# Side-chain replacements in an antibody Fv against DDX59

Our target is human probable ATP-dependent RNA helicase DDX59.

Target sequence: NVRQIILWVEDPAKKKKLFEILNDKKLFKPPVLVFVDCKLGADLLSEAVQKITGLKSISIHSEKSQIERKNILKGLLEGDYEVVVSTGVLGRGLDLISVRLVVNFDMPSSMDEYVHQIGRVGRLGQNGTAITFINNNSKRLFWDIAKRVKPTGSILPPQLLNSP

Starting Fv, numbered sequentially along each chain: VH: QVQLQESGPGLVKPSQTLSLTCTVSGYTFTDYWIHWVRQAPGQGLEWMGIISPSGGHTSYAQKFKDRLTISKDTSKNQVVLTMTNMDPVDTATYYCARLHYSWSGEYFDYWGHGTLVTVSS VL: DIVMTQTPLSLPVTPGEPASISCRASQSVERYLAWYQQKPGQAPRLLIYDASNRATGIPPRFSGSGYGTDFTLTINNIESEDAAYYFCQQRSMYPFTFGEGTKVEIK

Predicted complex (target, then binder):
């Protein structure tokens, strides 16, 4: 019950694509969880989201305590934040999180992590969407991504399919 | 043109507190993350910490967390590094640098000229 | 902390020839690797950001490559003004650690 969308996005174009998604009334359904691959990137992007869109946004990464991370995620579900930008580590003890949209701004480093990240969508019977930005930096995962996503009927980027 | 300039004492005695100021000019102060990096004579570069444009977010390298504070004085367009309990091993040139954030990338493009701080009795 | 290891630490070069400097991270830093040049008495100068992007005003003879843990700075057609220290830096995780530096010297 998770719609998985894979988009080919080169690193310099990722911010523009994210903001297009956040402004798309069909795709943007708060609460939204955005995954990035570095802590500074999370801090910078969450500030940019708030400044440019006015959406309530904050970052999560391992520099924040487990208590802080839990409070931020609670706030996301309660509407205190509309967008949370997180590195892949959300911490142990994470309660059931039901978000409507996950954006993997950066493709995670393993398929196990990918599955965990998209699993934040559609929990408790909700339908949801997971959008993942991919490019050649994740080439070693292309086979695994195709194997998982192709049976869902989603159209995969030709750059991914044409890769050996 | 964005300019960063470090200023502070050239000499500090052991156990005293160092206070360095990074003055930002040429643009509004509020849009830049500022980090501090030091370089002991003849040695490499050592990242110390960073502060957000608002001043509300800081991160410090573990070895400095107990004695380093980075703060902003927006009325003076200044970032202030305060480090307690100075030791001769802290003798270094201290740099501040800004982070550039754009649609296409992030990088540390403007650095101050550095200020040498010697810790000696 | 992520340890950045540069090789070689000293690199004698001849003008007109290419040179390469390696930077290895103790764990993946993805693309978040920068290269800096530092001449004596000066602050570092950004050359390459995000592994392969040349900073504004940097000559095309400087190029960077790599992803994950292994990165290379290449200087094609070495010029005498390229004699300097070169450092890599990761910005994937706090603290943003640097390599030890490579001293590039004209033979």
């Amino acid at each position: 019950n998770v719609r998985q969308i894979i988009l080919w996005v080169e690193d310099p174009a990722k911010k523009k694509k994210l903001f297009e998604i956040l402004n798309d009334k069909k795709l943007f359904k708060p609460p939204v969880l955005v995954f990035v691959d570095c802590k500074l990137g999370a801090d910078l992007l969450s500030e940019a989201v708030q400044k440019i869109t006015g959406l309530k946004s904050i970052s999560i990464h391992s520099e924040k305590s487990q208590i802080e991370r839990k409070n931020i995620l609670k706030g996301l579900l309660e509407g205190d934040y509309e967008v949370v930008v997180s590195t892949g580590v959300l911490g142990r003890g994470l309660d059931l999180i039901s978000v409507r949209l996950v954006v993997n701004f950066d493709m995670p480093s393993s398929m196990d992590e990918y599955v965990h990240q998209i699993g934040r969508v559609g929990r408790l019977g909700q339908n949801g969407t997971a959008i993942t930005f991919i490019n050649n930096n994740s080439k070693r995962l292309f086979w695994d991504i195709a194997k998982r996503v192709k049976p869902t009927g989603s159209i995969l980027p030709p750059q991914l399919l044409n890769s050996p | 043109q964005v300019q960063l300039q470090e200023s502070g004492p050239g000499l500090v005695k052991p156990s005293q507190t160092l206070s360095l100021t990074c003055t930002v000019s040429g643009y509004t102060f509020t849009d830049y993350w500022i980090h501090w990096v030091r370089q002991a004579p003849g040695q490499g570069l050592e990242w110390m910490g960073i502060i957000s444009p608002s001043g509300g977010h800081t991160s410090y390298a573990q070895k400095f967390k107990d004695r380093l504070t980075i703060s902003k004085d927006t009325s003076k367009n200044q970032v202030v590094l305060t480090m307690t309990n100075m030791d001769p091993v802290d003798t270094a040139t201290y740099y501040c640098a800004r982070l550039h954030y754009s649609w296409s990338g992030e990088y540390f493009d403007y650095w101050g000229h550095g200020t040498l701080v010697t810790v000696s009795s | 902390d992520i340890v950045m290891t540069q090789t070689p630490l000293s690199l004698p070069v001849t003008p007109g020839e290419p040179a390469s400097i390696s930077c290895r991270a103790s764990q993946s830093v993805e693309r978040y690797l920068a290269w800096y040049q530092q001449k004596p008495g000066q602050a570092p100068r950004l050359l390459i950001y995000d592994a392969s992007n040349r900073a504004t005003g940097i000559p095309p003879r400087f190029s960077g490559s790599g992803y994950g843990t292994d990165f290379t700075l290449t200087i094609n057609n070495i010029e005498s003004e390229d004699a300097a220290y070169y450092f890599c830096q990761q910005r994937s995780m706090y603290p943003f650690t640097f390599g030890e530096g490579t001293k590039v010297e004209i033979k």

Every structure and binding effect here comes from computation, not measurement.

## Heavy-chain serine 52 to aspartate

Versus the running best, for now the starting design, heavy-chain serine 52 to aspartate is predicted to bind far worse. Ser52, in CDR-H2, just grazes the target's Glu47. Aspartate would put one negative charge beside another, and that repulsion may be why the variant has no reliable pose.

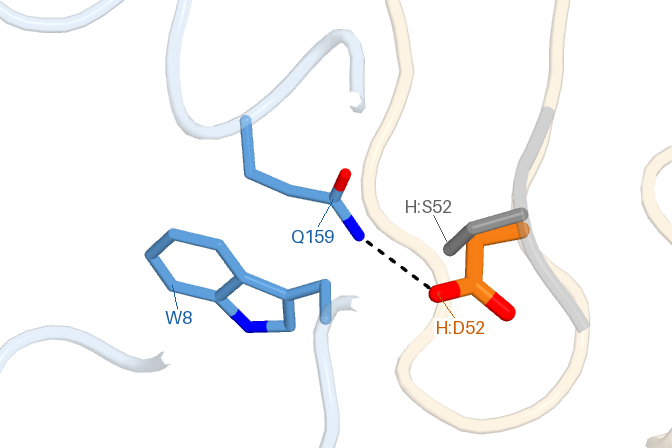
Heavy-chain serine 52 to aspartate, with the old binder overlaid on the new pose: old side chain gray, new one orange, and target Trp8 and Gln159 blue. Dashes in these pictures mark polar contacts in a single prediction; a bond that most other predictions lack is treated as absent in the text.

## Light-chain tyrosine 32 to phenylalanine

With light-chain tyrosine 32 to phenylalanine, predicted affinity sinks far below the running best. Tyr32, in CDR-L1, rests against target Asp37 and Cys38 and hydrogen-bonds to Asp37. Phenylalanine lacks only the hydroxyl, yet no convincing complex emerges, which suggests that this bond matters.

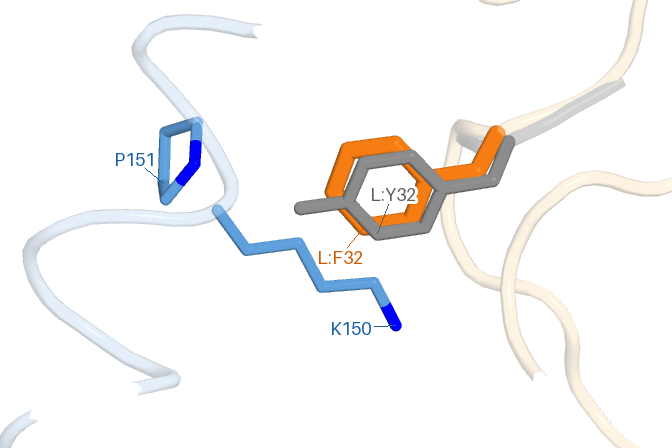
Light-chain tyrosine 32 to phenylalanine, with the old binder overlaid on the new pose and target Lys150 and Pro151 drawn.

## Heavy-chain tyrosine 101 to glutamate

The computed effect of heavy-chain tyrosine 101 to glutamate is much weaker target engagement than the running best. Tyr101, in CDR-H3, lies against Lys15, Leu44 and Ala48 on the target's helices. With glutamate, the binder cannot be placed with confidence. A charge is presumably a poor substitute for a ring on this largely nonpolar patch.

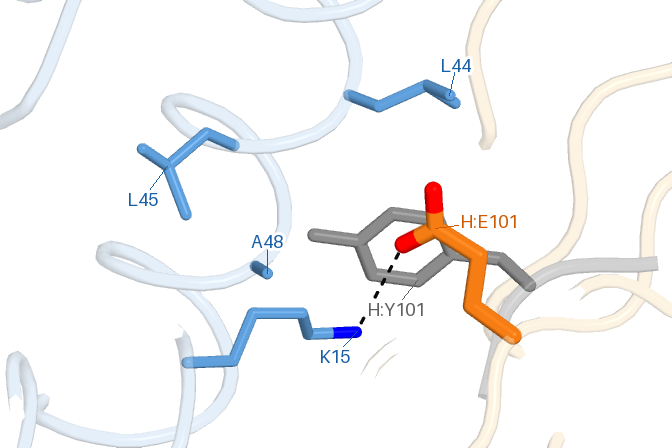
Heavy-chain tyrosine 101 to glutamate, with target Lys15, Leu44, Leu45 and Ala48.

## Heavy-chain serine 52 to asparagine

The heavy-chain serine 52 to asparagine variant is expected to engage the target more strongly than the running best. Where serine only brushes target Glu47, asparagine forms a hydrogen bond. Unlike the similarly sized aspartate, it is a neutral donor, which likely explains the difference.

Elsewhere, heavy-chain Trp33 and Leu99 gain contact with target Leu40, Trp33 stops packing against target Glu47, and light-chain Ser92 loses its backbone hydrogen bond with target Lys39. We carry Asn52 forward.

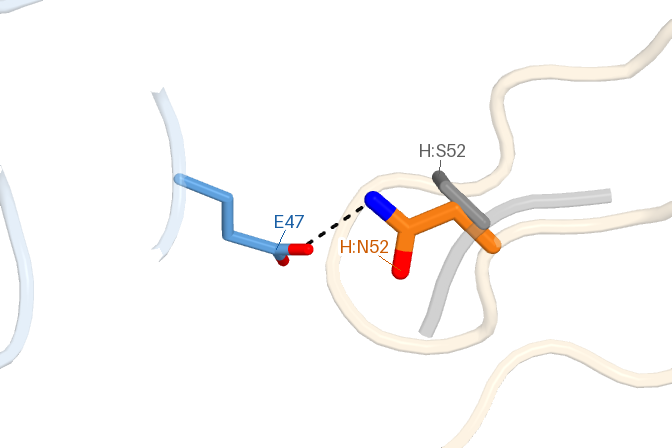
Heavy-chain serine 52 to asparagine, with target Glu47.

## Heavy-chain serine 104 to tryptophan

Versus the running best, heavy-chain serine 104 to tryptophan is modelled as binding far worse. Ser104, in CDR-H3, sits against target Pro12, and the tryptophan variant finds no dependable pose. The large ring may simply not fit.

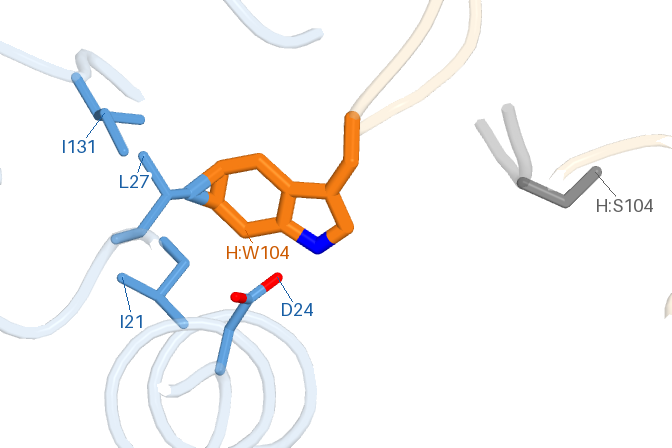
Heavy-chain serine 104 to tryptophan, with the old binder overlaid on the new pose and target Ile21, Asp24, Leu27 and Ile131 drawn.

## Heavy-chain serine 104 to alanine

With heavy-chain serine 104 to alanine, computed affinity also falls far below the running best, and the pose is again uncertain. So bulk cannot be the whole story. Perhaps serine's hydroxyl helps shape the loop, but its contact with target Pro12 does not explain the loss.

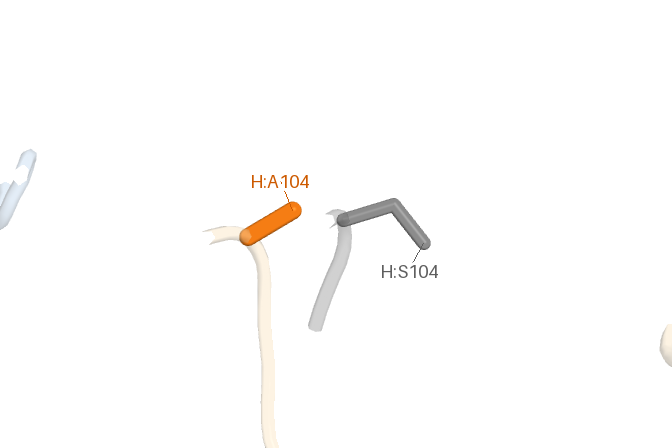
Heavy-chain serine 104 to alanine, with the old binder overlaid on the new pose and no target residue near enough to draw.

## Light-chain serine 92 to glycine

Light-chain serine 92 to glycine sharply reduces predicted engagement relative to the running best. Ser92, in CDR-L3, now only skims target Cys38 and Lys39. The variant docks differently, with Gly92 lightly touching target Asp11, Pro12 and Lys15. Such faint contacts explain little, though glycine may loosen the loop.

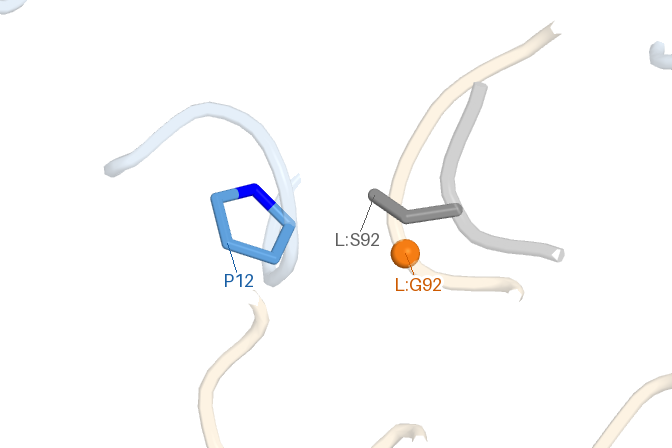
Light-chain serine 92 to glycine, with the old binder overlaid on the new pose and target Pro12 drawn.

## Light-chain methionine 93 to arginine

The light-chain methionine 93 to arginine variant is predicted to engage the target far less strongly than the running best. Met93, also in CDR-L3, hardly reaches target Lys39. Arginine yields no trustworthy pose, plausibly because the two positive charges repel.

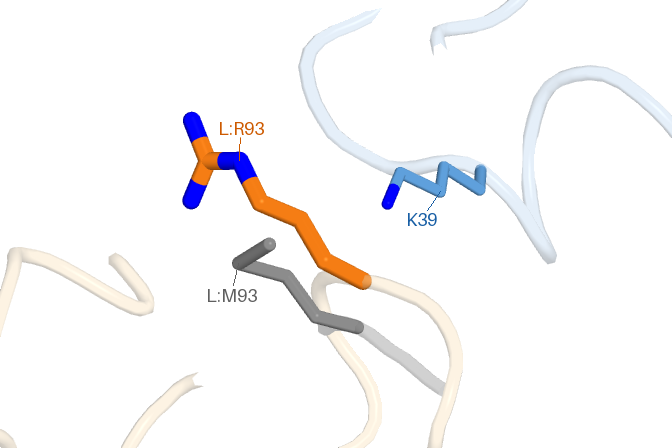
Light-chain methionine 93 to arginine, with target Lys39.

## Light-chain methionine 93 to glutamate

Versus the running best, light-chain methionine 93 to glutamate is expected to bind better. A glancing contact with target Lys39 becomes close packing and a salt bridge. Read alongside arginine, this suggests that the sign of the charge is what counts here. Glu93 joins heavy-chain Asn52 in the running best.

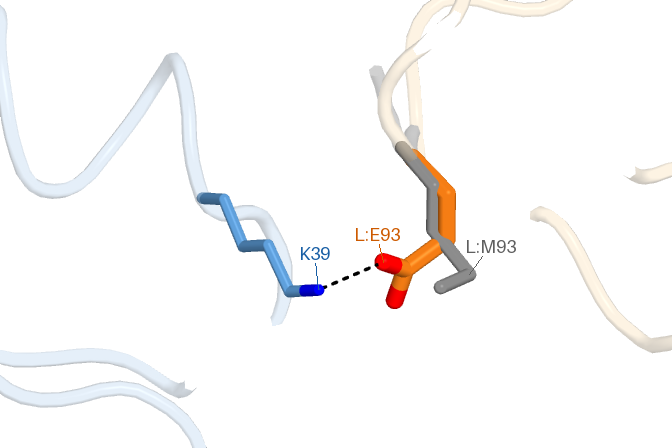
Light-chain methionine 93 to glutamate, with target Lys39.

## Light-chain phenylalanine 96 to valine

With light-chain phenylalanine 96 to valine, modelled affinity stays about level with the running best. Phe96, in CDR-L3, leans on target Leu40, while the shorter valine makes no lasting target contact.

Heavy-chain adjustments may compensate. Tyr101 reaches target Leu45, and the Gly105 backbone hydrogen-bonds to target Lys15, although Trp103 loses target Ile52 and Trp33 shifts its packing from target Leu40 to Glu47. We keep Phe96.

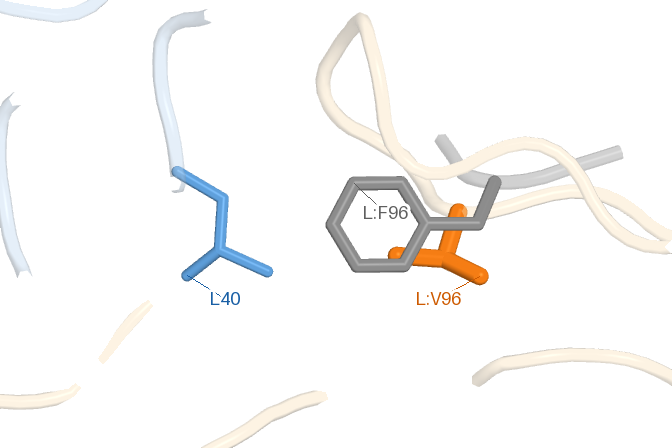
Light-chain phenylalanine 96 to valine, with target Leu40.

## Light-chain glutamate 30 to lysine

Light-chain glutamate 30 to lysine improves computed engagement relative to the running best. Glu30, in CDR-L1, presses against target Asp37, acid against acid. Lysine keeps the packing and hydrogen-bonds to that residue's backbone, so it probably helps both by adding a bond and by removing repulsion. Light-chain Glu93 loses its packing against target Lys39 but retains the salt bridge. We carry Lys30 forward.

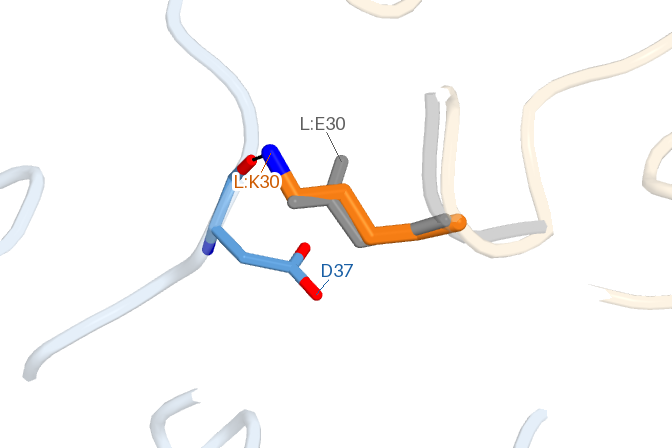
Light-chain glutamate 30 to lysine, with target Asp37.

## Heavy-chain leucine 99 to phenylalanine and light-chain tyrosine 32 to asparagine

The variant combining heavy-chain leucine 99 to phenylalanine with light-chain tyrosine 32 to asparagine is predicted to engage far less strongly than the running best. Leu99, in CDR-H3, nestles against target Leu40 and Leu44, whereas phenylalanine holds no consistent contact. Light-chain Asn32 still hydrogen-bonds to target Asp37 and touches Cys38, but no longer packs against Asp37.

The pose shifts, and heavy-chain Asp31 loses its salt bridge to target Lys51. We cannot assign the loss to either replacement alone.

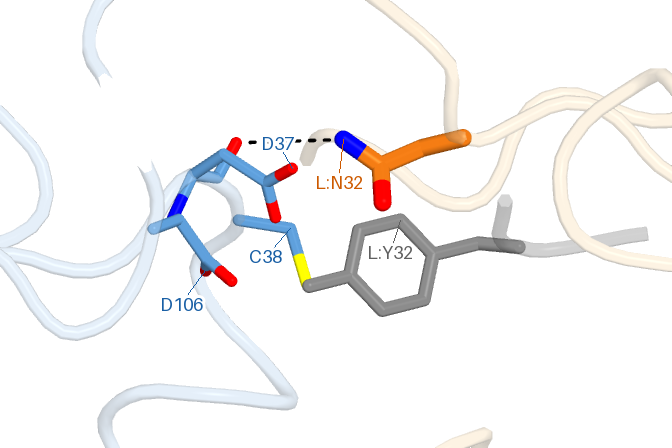
Light-chain tyrosine 32 to asparagine, with target Asp37, Cys38 and Asp106.

## Heavy-chain tryptophan 33 to arginine

Versus the running best, heavy-chain tryptophan 33 to arginine is predicted to bind about equally well. Trp33, in CDR-H1, covers target Leu40, Asp43 and Leu44 and hydrogen-bonds to Glu47. Arginine gives up Asp43, still touches both leucines and forms a salt bridge with Glu47, apparently an even trade. Trp33 stays.

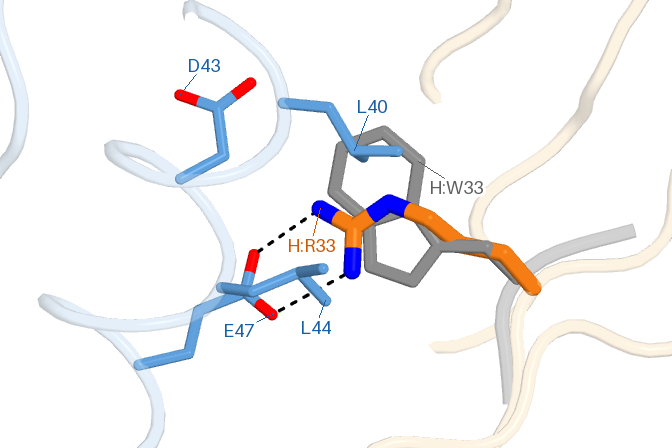
Heavy-chain tryptophan 33 to arginine, with target Leu40, Asp43, Leu44 and Glu47.

## Heavy-chain serine 102 to aspartate and tryptophan 103 to aspartate

With heavy-chain serine 102 to aspartate and tryptophan 103 to aspartate together, expected affinity drops far below the running best. In CDR-H3, position 102 keeps its backbone hydrogen bond to target Lys15. But where Trp103 spans target Lys15, Lys16, Phe19 and Ile52, aspartate meets only Pro12. Heavy-chain Glu106 also loses its salt bridge to target Lys15.

Losing the broad ring is a plausible cause, though neither replacement is tested separately.

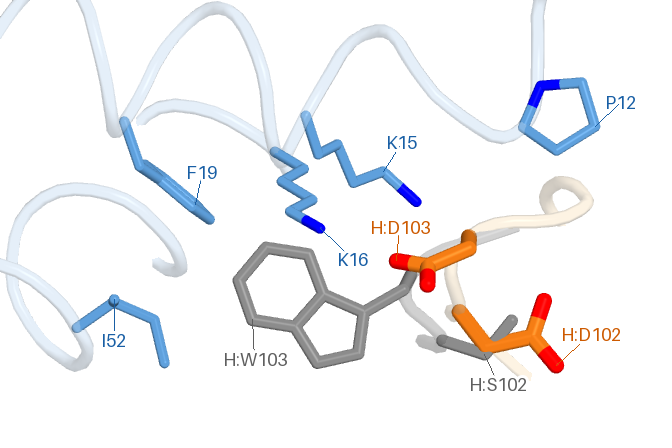
Heavy-chain serine 102 to aspartate and tryptophan 103 to aspartate, with target Pro12, Lys15, Lys16, Phe19 and Ile52.

## What DDX59 wants from a binder

The overall best carries heavy-chain serine 52 to asparagine, light-chain methionine 93 to glutamate and light-chain glutamate 30 to lysine. It is predicted to bind far better than the start, with a confidently modelled interface.

Its sequence: VH: QVQLQESGPGLVKPSQTLSLTCTVSGYTFTDYWIHWVRQAPGQGLEWMGIINPSGGHTSYAQKFKDRLTISKDTSKNQVVLTMTNMDPVDTATYYCARLHYSWSGEYFDYWGHGTLVTVSS VL: DIVMTQTPLSLPVTPGEPASISCRASQSVKRYLAWYQQKPGQAPRLLIYDASNRATGIPPRFSGSGYGTDFTLTINNIESEDAAYYFCQQRSEYPFTFGEGTKVEIK

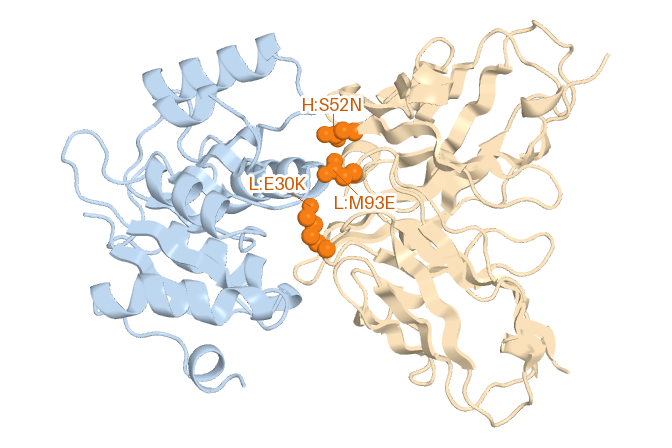
The whole final complex, target pale blue and binder pale orange, with side chains that differ from the start as orange spheres.

The predictions favor nonpolar cover over the target's helices: heavy-chain Tyr101 and Trp103 around target Lys15, and heavy-chain Trp33 and Leu99 over target Leu40 and Leu44. Arginine is tolerated at heavy-chain 33, as is valine at light-chain 96.

Around that core, they favor matched polar partners: a neutral donor at heavy-chain 52 for target Glu47, an acid at light-chain 93 for target Lys39, and light-chain Lys30 and Tyr32 for target Asp37.

They argue against placing like charges together, exchanging the CDR-H3 rings for acids, or removing the light-chain Tyr32 hydroxyl. They also favor keeping serine at heavy-chain 104 and light-chain 92, however modest those contacts look.